# Design review of a nanobody against a PqqD family protein

The nanobody covered a largely helical surface of its target, a PqqD family protein from Actinomycetes. Aromatic, aliphatic and threonine side chains from the helices made up much of this surface, flanked by a proline-containing stretch of strand and loop and by a loop bearing an aspartate.

Target sequence: MTIEQAPVRTVYALEPDVRIRPLPEWAGALVYTPHSPDLHYLNTTAWTVLELCPGRTRDELAEAFVEFVGDTGVEPEQARELLADTVATLRKQHIIAETG

Starting nanobody: QVQLVESGGGLVQAGGSLRLSCAASGRTSSTPILGWFRQAPGKERDIVAAIYVITGSTYYADSVKGRFTISRDNAKNTVYLQMNSLKPEDTAVYYCNAKTMSRYLGFAEDSWGQGTQVTVSS

Co-folded model of the target and the binder:
């Protein structure tokens, strides 16, 4: 019997026990991270990135974000830089992690 | 810019139903939130319902939960508000709203339709 070997997929996921309260009137969200205890406000960009994260690899997330903001006039490289900064901040805040 | 055109308002008896439509055009790909607000005479404009485009998750004000349903047709860039069990208290001008990401990214800009009148008679 051969065990089927799948490639490792490293994807984004929420950190455990993170609580999200959307604020639709403000196009953002409040996020509570109980294990580093803090309350974070996510602006529209940060929240959009958070909504796109679950189950996506780094490359899939970048593609999705660049496509999502594509009609704003932002250049793809500028969108990727903002995404990278936003992901770094969400990771530093213990909101998301890579798994896999 | 997002352009929003509402339709479907009118006069209806209490207990009746209406379905509002909002056709969105322009910058629709960078619009994470679409929704409905309403403004009754002498009142502030209040959120009724919203849909989060990326996940499809919905939000409803407490006063309409279980009676109103927001939905979206991606292919037509149209958002709907199905309003059932209407009450006189639902009488208002209903506005479609889009929250579109700014070109500078980081915050959203509001776009509003012209509004459609809903009148619920007792």
């Amino acid at each position: 019997m051969t065990i089927e070997q799948a490639p490792v997929r490293t994807v984004y996921a929420l950190e455990p026990d993170v609580r999200i309260r959307p604020l639709p009137e403000w196009a953002g969200a409040l996020v509570y991270t109980p294990h580093s205890p803090d309350l974070h406000y996510l602006n529209t960009t940060a929240w959009t990135v958070l909504e796109l994260c679950p189950g996506r690899t780094r490359d899939e997330l970048a593609e999705a974000f660049v496509e999502f903001v594509g009609d704003t006039g932002v250049e793809p490289e500028q969108a990727r830089e903002l995404l990278a900064d936003t992901v770094a901040t969400l990771r530093k805040q213990h909101i998301i992690a890579e798994t896999g | 810019q997002v352009q929003l055109v509402e339709s479907g308002g009118g006069l209806v008896q209490a207990g009746g139903s209406l379905r509002l439509s909002c056709a969105a055009s322009g910058r629709t790909s960078s619009t994470p939130i679409l929704g409905w607000f309403r403004q009754a005479p002498g009142k502030e404009r209040d959120i009724v319902a919203a849909i989060y485009v990326i996940t499809g998750s919905t939000y409803y004000a407490d006063s309409v939960k279980g009676r109103f349903t927001i939905s979206r047709d991606n292919a037509k860039n149209t958002v709907y508000l199905q309003m059932n069990s209407l009450k006189p208290e639902d009488t208002a001008v209903y506005y479609c709203n889009a929250k579109t990401m700014s070109r500078y990214l980081g915050f959203a800009e509001d776009s509003w339709g012209q509004g459609t009148q809903v009148t619920v008679s007792s």

Every structure here was computed, and every change in binding is a prediction rather than a measurement. Numbering is sequential along each chain and follows no antibody scheme.

At the start, CDR1 lay against target Phe68 and Asp71, CDR2 spanned target Pro24, Trp47 and Glu51, and CDR3 reached from target Glu25 past Thr45 to Leu82. Each trial edited the incumbent, the best design so far, and its edits were carried forward only if it scored above that design.

## The Asp71 loop and the surface under CDR3

Trial 1 made the CDR1 edit S29M and scored about level with the starting design. Binder Ser29 had hydrogen-bonded to target Asp71 through both backbone and side chain. Methionine kept the backbone bond and rested against target Glu67 and Asp71, so added packing may have offset the missing hydroxyl.

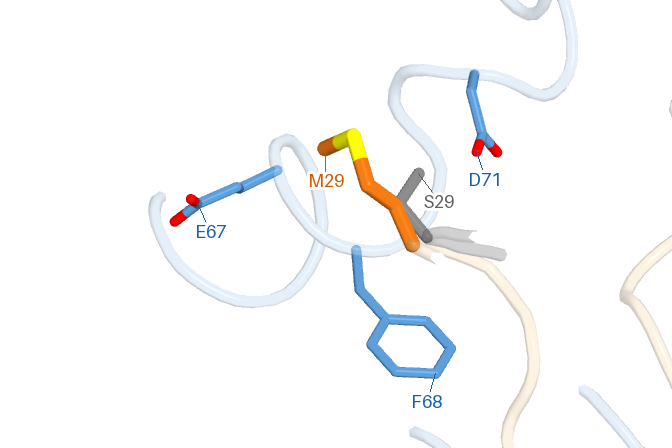
S29M beside target Glu67, Phe68 and Asp71, with the old side chain gray, the new one orange and target residues blue. These views use one predicted model apiece and draw its polar contacts as dashes; the discussion ignores those that don't recur across predictions.

Trial 2 combined K99M and R103Q in CDR3 and scored far below the incumbent. Binder Lys99 had lain against target Glu25 and Ala27 and bonded to the Glu25 backbone, whereas binder Arg103 only grazed the target. The variant could not be placed reliably. Losing the lysine seemed the likelier cause, though the edits were not separated.

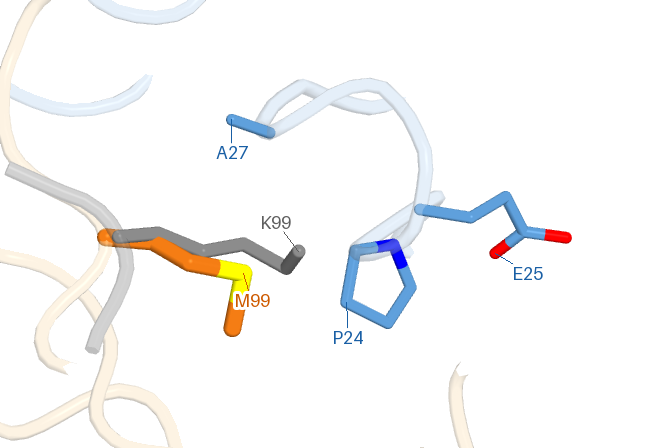
K99M with target Pro24, Glu25 and Ala27.

With G106D and F107T, trial 3 scored above the incumbent, and both edits were kept. Binder Gly106 had made backbone hydrogen bonds to target Thr44 and Thr45, but aspartate merely brushed Asn43 and Thr45, and position 107 stayed peripheral. The benefit may have been indirect: binder Leu105 gained a backbone bond to target Thr45 and contact with Phe65, while binder Ser29 bonded to the target's Phe68 backbone.

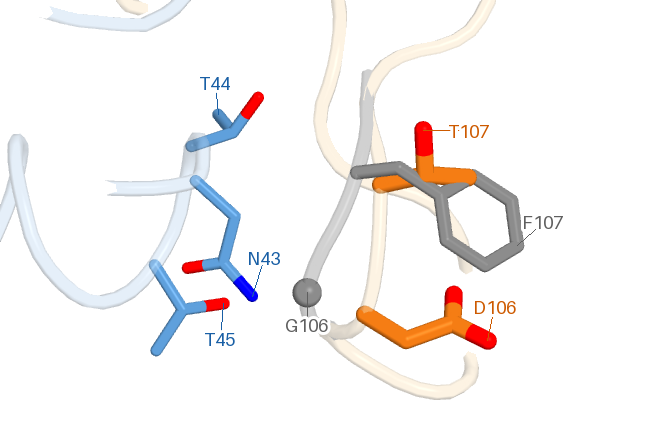
G106D and F107T near target Asn43, Thr44 and Thr45.

Trial 4, pairing Y52L with L105V, scored below the new incumbent. Leucine at binder position 52 kept the tyrosine's contacts with target Pro22 and Trp47 but lost Pro24. Binder Leu105 had nestled among target Phe65, Val69, Thr72, Val74 and Leu82, whereas valine found no lasting contact. It was probably too short for this mostly hydrophobic patch, although either edit could have contributed.

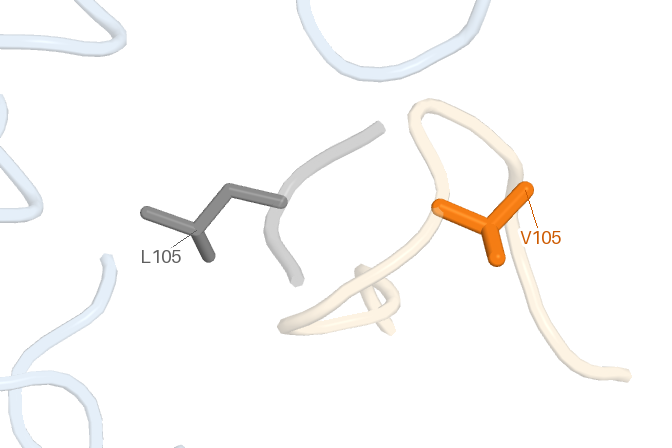
L105V, with the old binder laid onto the new pose and no target residue close enough to draw.

The single edit S30R put trial 5 below the incumbent. Binder Ser30 had bonded to target Asp71 through backbone and hydroxyl. Arginine kept a backbone bond to target Phe68 and reached Val69 and Thr72, but released Asp71, and binder Arg27 and Thr28 also lost hydrogen bonds there. Despite its complementary charge, the long side chain apparently disturbed a closely fitted network.

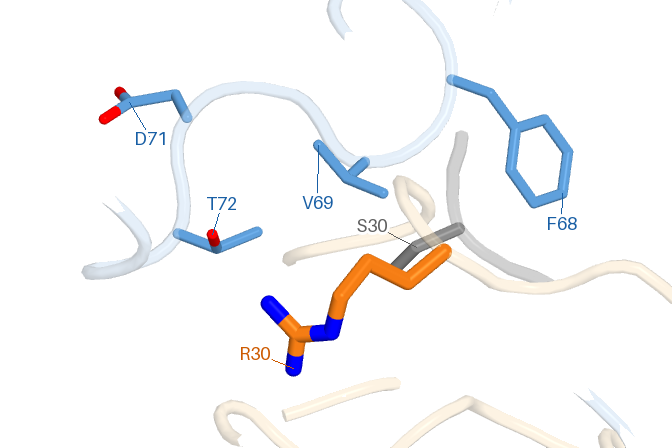
S30R among target Phe68, Val69, Asp71 and Thr72.

Trial 6 introduced S29T and A108L and scored far below the incumbent. Binder Thr29 still bonded to target Asp71 but exchanged a hydrogen bond to the Phe68 backbone for packing. Binder Leu108 added target Ala27 to the alanine's contact with Thr44, while binder Lys99 stopped packing against target Glu25. Leucine may have crowded the lysine, but the contacts did not clearly explain so large a drop.

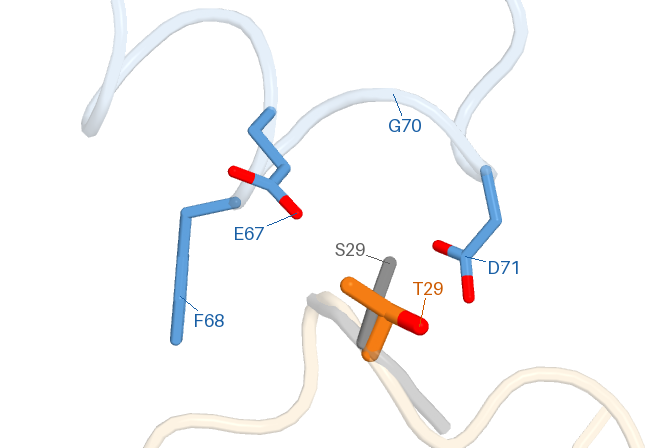
S29T alongside target Glu67, Phe68, Gly70 and Asp71.

## The Trp47 helix and its flanks

Trial 7 changed CDR2 with Y52M and T55V, scored above the incumbent and replaced it. Binder Met52 held target Pro22 and Trp47 without the tyrosine's Pro24 contact, and binder Val55 stayed against target Glu51 without the threonine's hydrogen bond. Binder Ala108 gained a backbone bond to target Thr44. Nonpolar side chains may have fitted this face more comfortably, but neither edit could be credited alone.

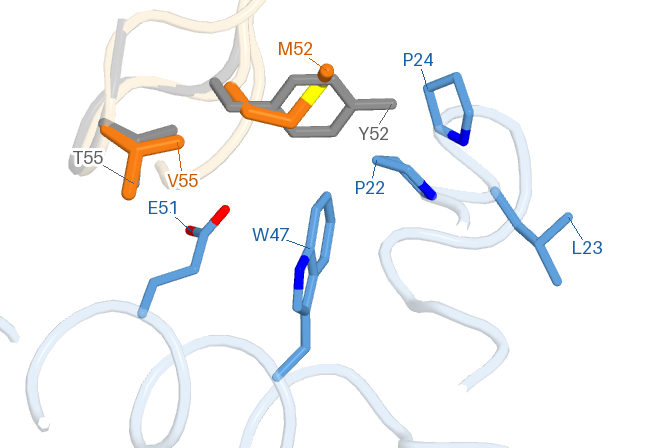
Y52M and T55V with target Pro22, Pro24, Trp47 and Glu51.

S30D and L105W together left trial 8 far below the incumbent. No dependable binding mode emerged. The edits replaced both a serine bonded to target Asp71 and the leucine seated by target Val69 and Leu82, so charge repulsion and excess bulk were each plausible causes.

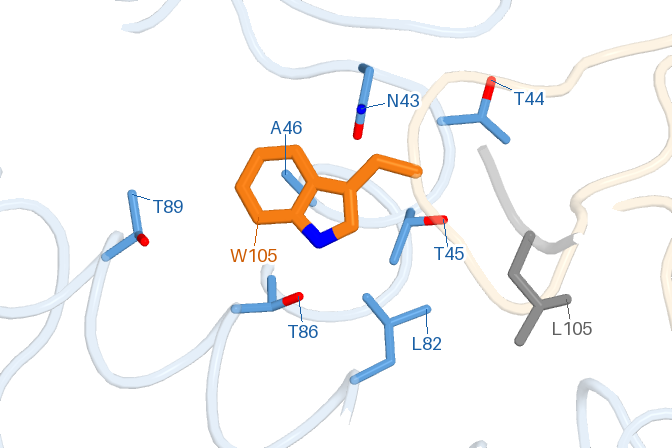
L105W, with the variant laid onto the earlier design's pose, near target Asn43, Thr45, Leu82 and Thr86.

Trial 9 made only I54A and scored far below the incumbent. Binder Ile54 had bridged target Thr48, Glu51, Leu52 and Phe68, whereas alanine scarcely reached Leu52. The cost belonged to this edit alone, most likely because a methyl group could not fill the space between the target's helices.

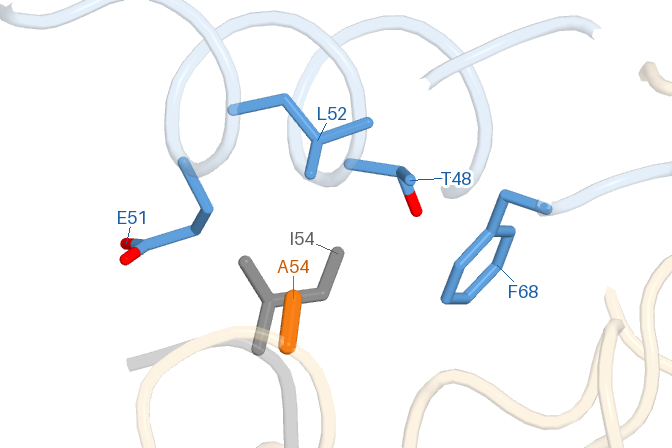
I54A facing target Thr48, Glu51, Leu52 and Phe68.

In trial 10, K99L with S102Y scored far below the incumbent. Binder Leu99 touched target Pro24 and Trp47 but gave up the lysine's hold on Glu25 and Ala27, while binder Tyr102, like the serine, only skimmed target Thr72. The nanobody shifted, and its Arg27 lost the salt bridge to target Asp71. Together with trial 2, this suggested that a nonpolar chain could not replace the lysine, though neither trial isolated it.

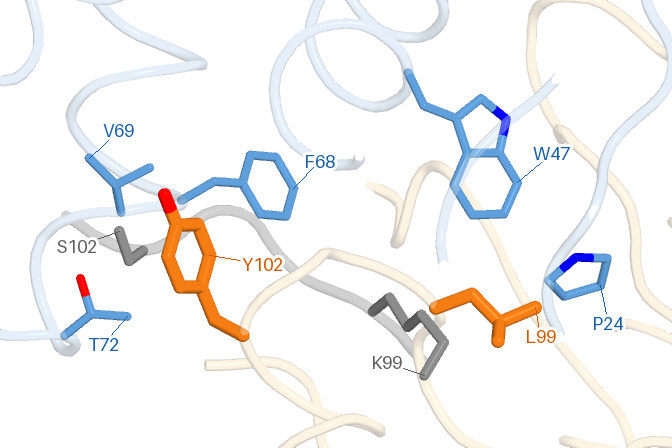
K99L and S102Y, with the old binder laid onto the new pose, near target Pro24, Trp47, Phe68 and Thr72.

Trial 11 placed R27N and S30W in CDR1 and came out far below the incumbent. Binder Arg27 had supplied the salt bridge to target Asp71, and binder Ser30 had hydrogen-bonded to the same residue. The modelled complex was too uncertain to read, but removing the charge while adding a bulky ring could have dismantled that arrangement.

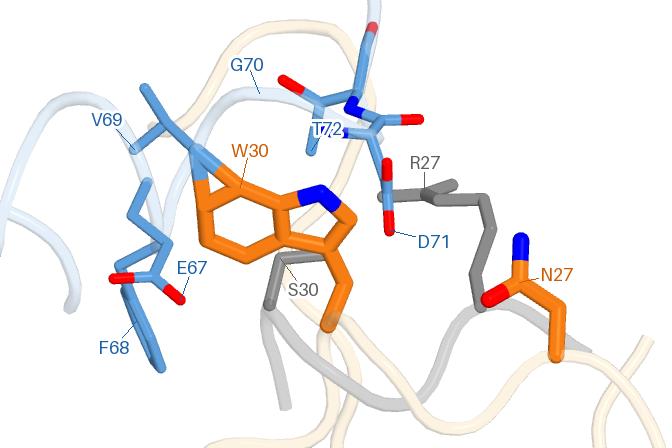
R27N and S30W beside the target stretch from Glu67 to Thr72.

A50V and L105W, the edits of trial 12, scored far below the incumbent. Binder Ala50 had sat against target Pro24, and binder Leu105 in the hydrophobic patch. As in trial 8, the variant had no trustworthy placement. That recurrence cast suspicion on tryptophan's size, although valine might also have crowded the proline.

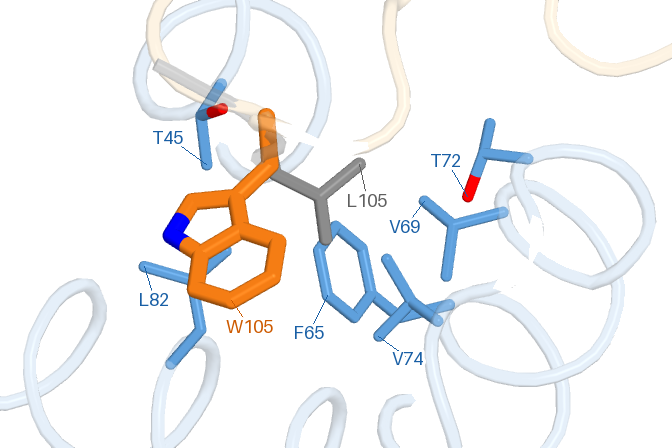
L105W with target Thr45, Phe65, Val69, Val74 and Leu82.

Trial 13 tested S30D alone, and it scored far below the incumbent. Aspartate lost the serine's hydrogen bonds to target Phe68 and Asp71 and leaned only on Thr72. Binder Arg27 and Thr28 also lost hydrogen bonds to target Asp71. Repulsion between carboxylates would explain why aspartate fared worse than arginine had. This edit could also have accounted for trial 8 without the tryptophan.

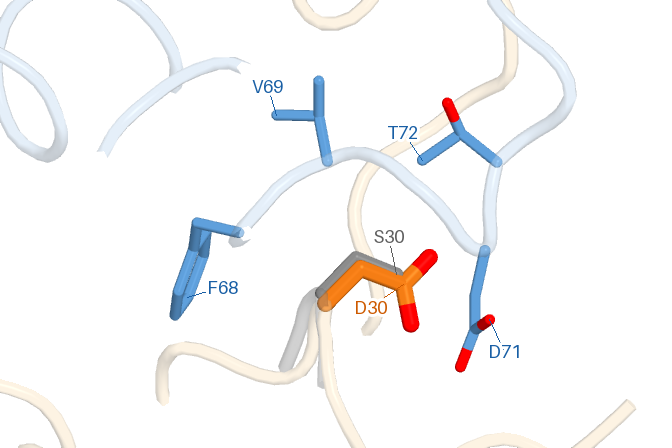
S30D next to target Phe68, Val69, Asp71 and Thr72.

## Around target Pro24 and Thr45

Trial 14 trimmed CDR1 with I33V and scored above the incumbent, so valine was carried forward. Binder Val33 touched target Pro24, Ala27 and Trp47, just as isoleucine had. The differences lay in CDR3, where binder Leu105 and Asp106 gained backbone-to-backbone bonds with target Thr45 and Thr44 respectively, and binder Met101 left target Thr45. The smaller side chain may have let CDR3 settle against the helix.

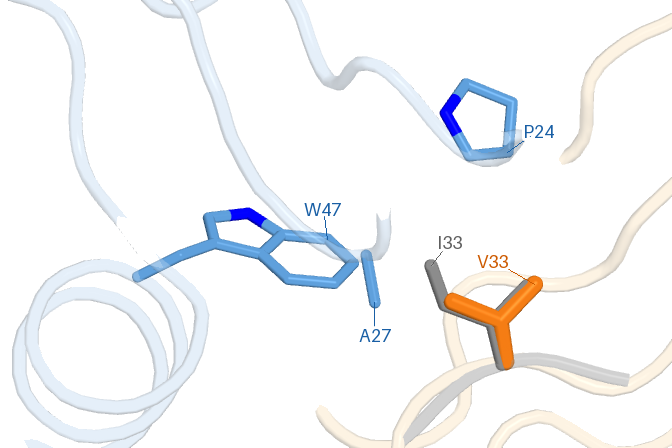
I33V against target Pro24, Ala27 and Trp47.

Trial 15, with Y59W and T107I, scored about the same as the incumbent and was not kept. Either aromatic ring at binder position 59 covered target Pro24, and position 107 still hardly met target Thr44. The backbone bonds gained in trial 14 disappeared as binder Met101 returned to target Thr45, so those bonds alone probably did not explain the benefit of Val33.

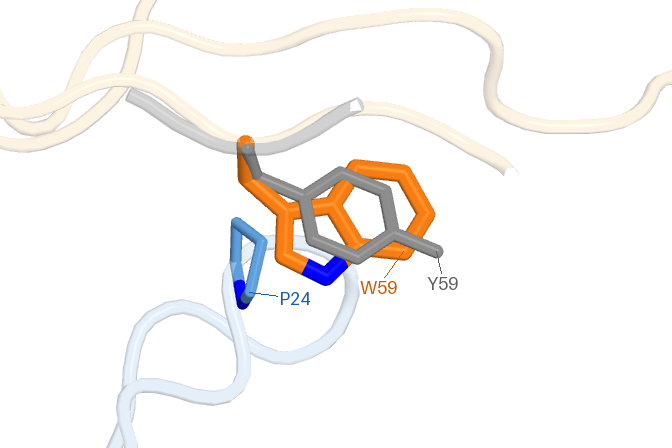
Y59W beside target Pro24.

Combining L105V and D106S took trial 16 below the incumbent. Binder Ser106 preserved the backbone bond to target Thr44 and added contact with Asn43. Binder Val105, however, lost the whole hydrophobic patch and the hydrogen bonds to target Thr45. This echoed trial 4 with a different partner edit, strengthening the inference that leucine's reach mattered.

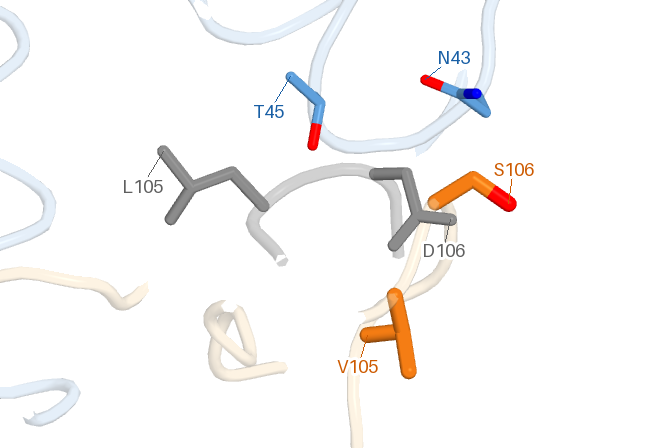
L105V and D106S near target Asn43 and Thr45, with the old binder laid onto the new pose.

## Around target Phe68 and Thr44

S29N, in trial 17, scored on a par with the incumbent, which stayed in place. Asparagine bonded to the backbones of target Glu67 and Phe68 but lacked the serine's side-chain bond to Asp71. Binder Thr28 and Ser30 lost backbone bonds to target Asp71 and Phe68 respectively. As with methionine here, gains and losses appeared to cancel.

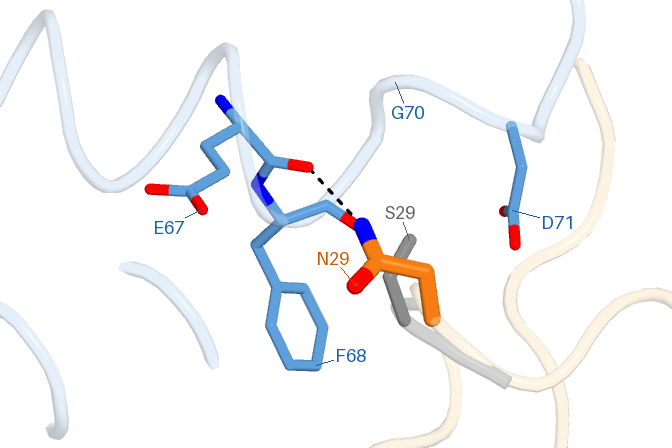
S29N with target Glu67, Phe68, Gly70 and Asp71.

Trial 18 applied R103E and D106G and roughly tied with the incumbent, so neither was adopted. Binder position 103 stayed at the fringe of target Thr72 and Val74 despite the charge reversal. Binder Gly106 kept the backbone bond to target Thr44 and added another to Thr45. Unless the edits offset each other, the aspartate side chain contributed little at this stage.

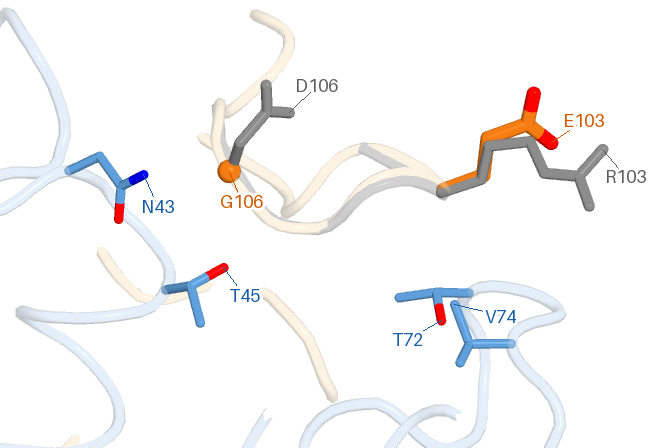
R103E and D106G near target Asn43, Thr45, Thr72 and Val74.

Trial 19 made the edit P32Y and scored far below the incumbent. Binder Pro32 had rested on target Phe68, and tyrosine additionally reached Ala27 and Trp47 and hydrogen-bonded to Thr44. Meanwhile binder Val33 lost target Ala27, binder Arg27 lost target Thr72, and binder Leu105 lost its bond to the target's Thr45 backbone. The ring probably won its contacts by displacing neighbours, and proline's rigidity may also have been missed.

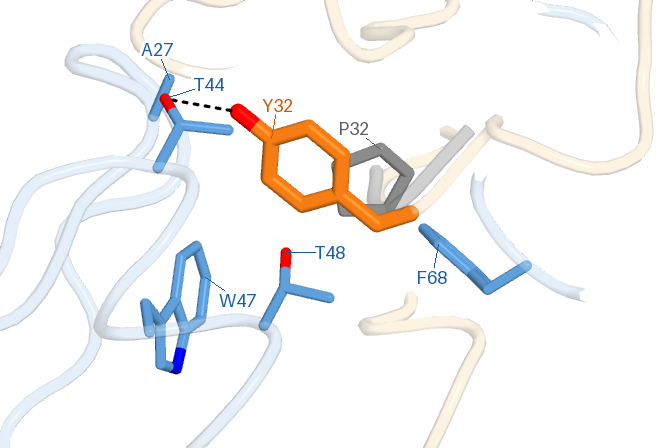
P32Y among target Ala27, Thr44, Trp47, Thr48 and Phe68.

## The whole interface

The best design came from trial 14 and carried I33V, Y52M, T55V, G106D and F107T. It scored far above the starting nanobody, and its interface was predicted with confidence.

Final nanobody: QVQLVESGGGLVQAGGSLRLSCAASGRTSSTPVLGWFRQAPGKERDIVAAIMVIVGSTYYADSVKGRFTISRDNAKNTVYLQMNSLKPEDTAVYYCNAKTMSRYLDTAEDSWGQGTQVTVSS

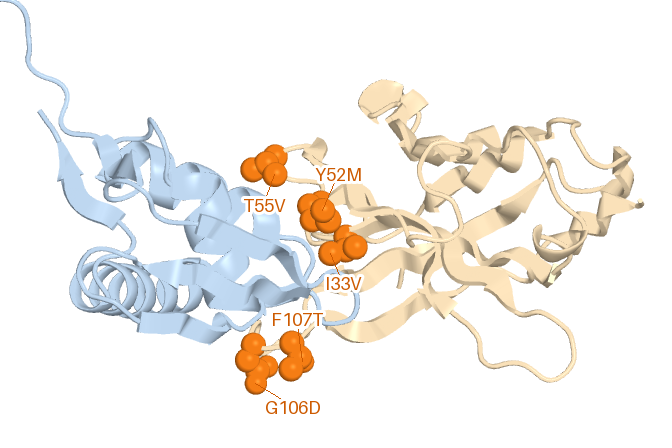
The final complex, with the target pale blue, the binder pale orange and side chains that differ from the start as orange spheres.

The predictions favored a polar grip on target Asp71, built from the positive charge of binder Arg27, the CDR1 backbone and a small hydroxyl side chain at binder position 30. Against the helices they favored aliphatic side chains with enough reach: binder Ile54 between target Leu52 and Phe68 and, judging from paired edits, binder Leu105 in the patch around target Val69 and Leu82. Paired edits likewise supported binder Lys99 beside target Glu25. Binder Met101 also lay against the helices but was never varied.

Near target Trp47 and Phe68, the predictions preferred compact residues, proline and valine, at binder positions 32 and 33, along with the nonpolar CDR2 pair Met52 and Val55. Binder positions 29, 59, 103, 106 and 107 each accepted some change at little predicted cost. The edits to avoid were an acidic or long side chain at binder position 30, a large ring at 32 and truncation at 54, and probably also a nonpolar residue at 99 and either valine or tryptophan at 105.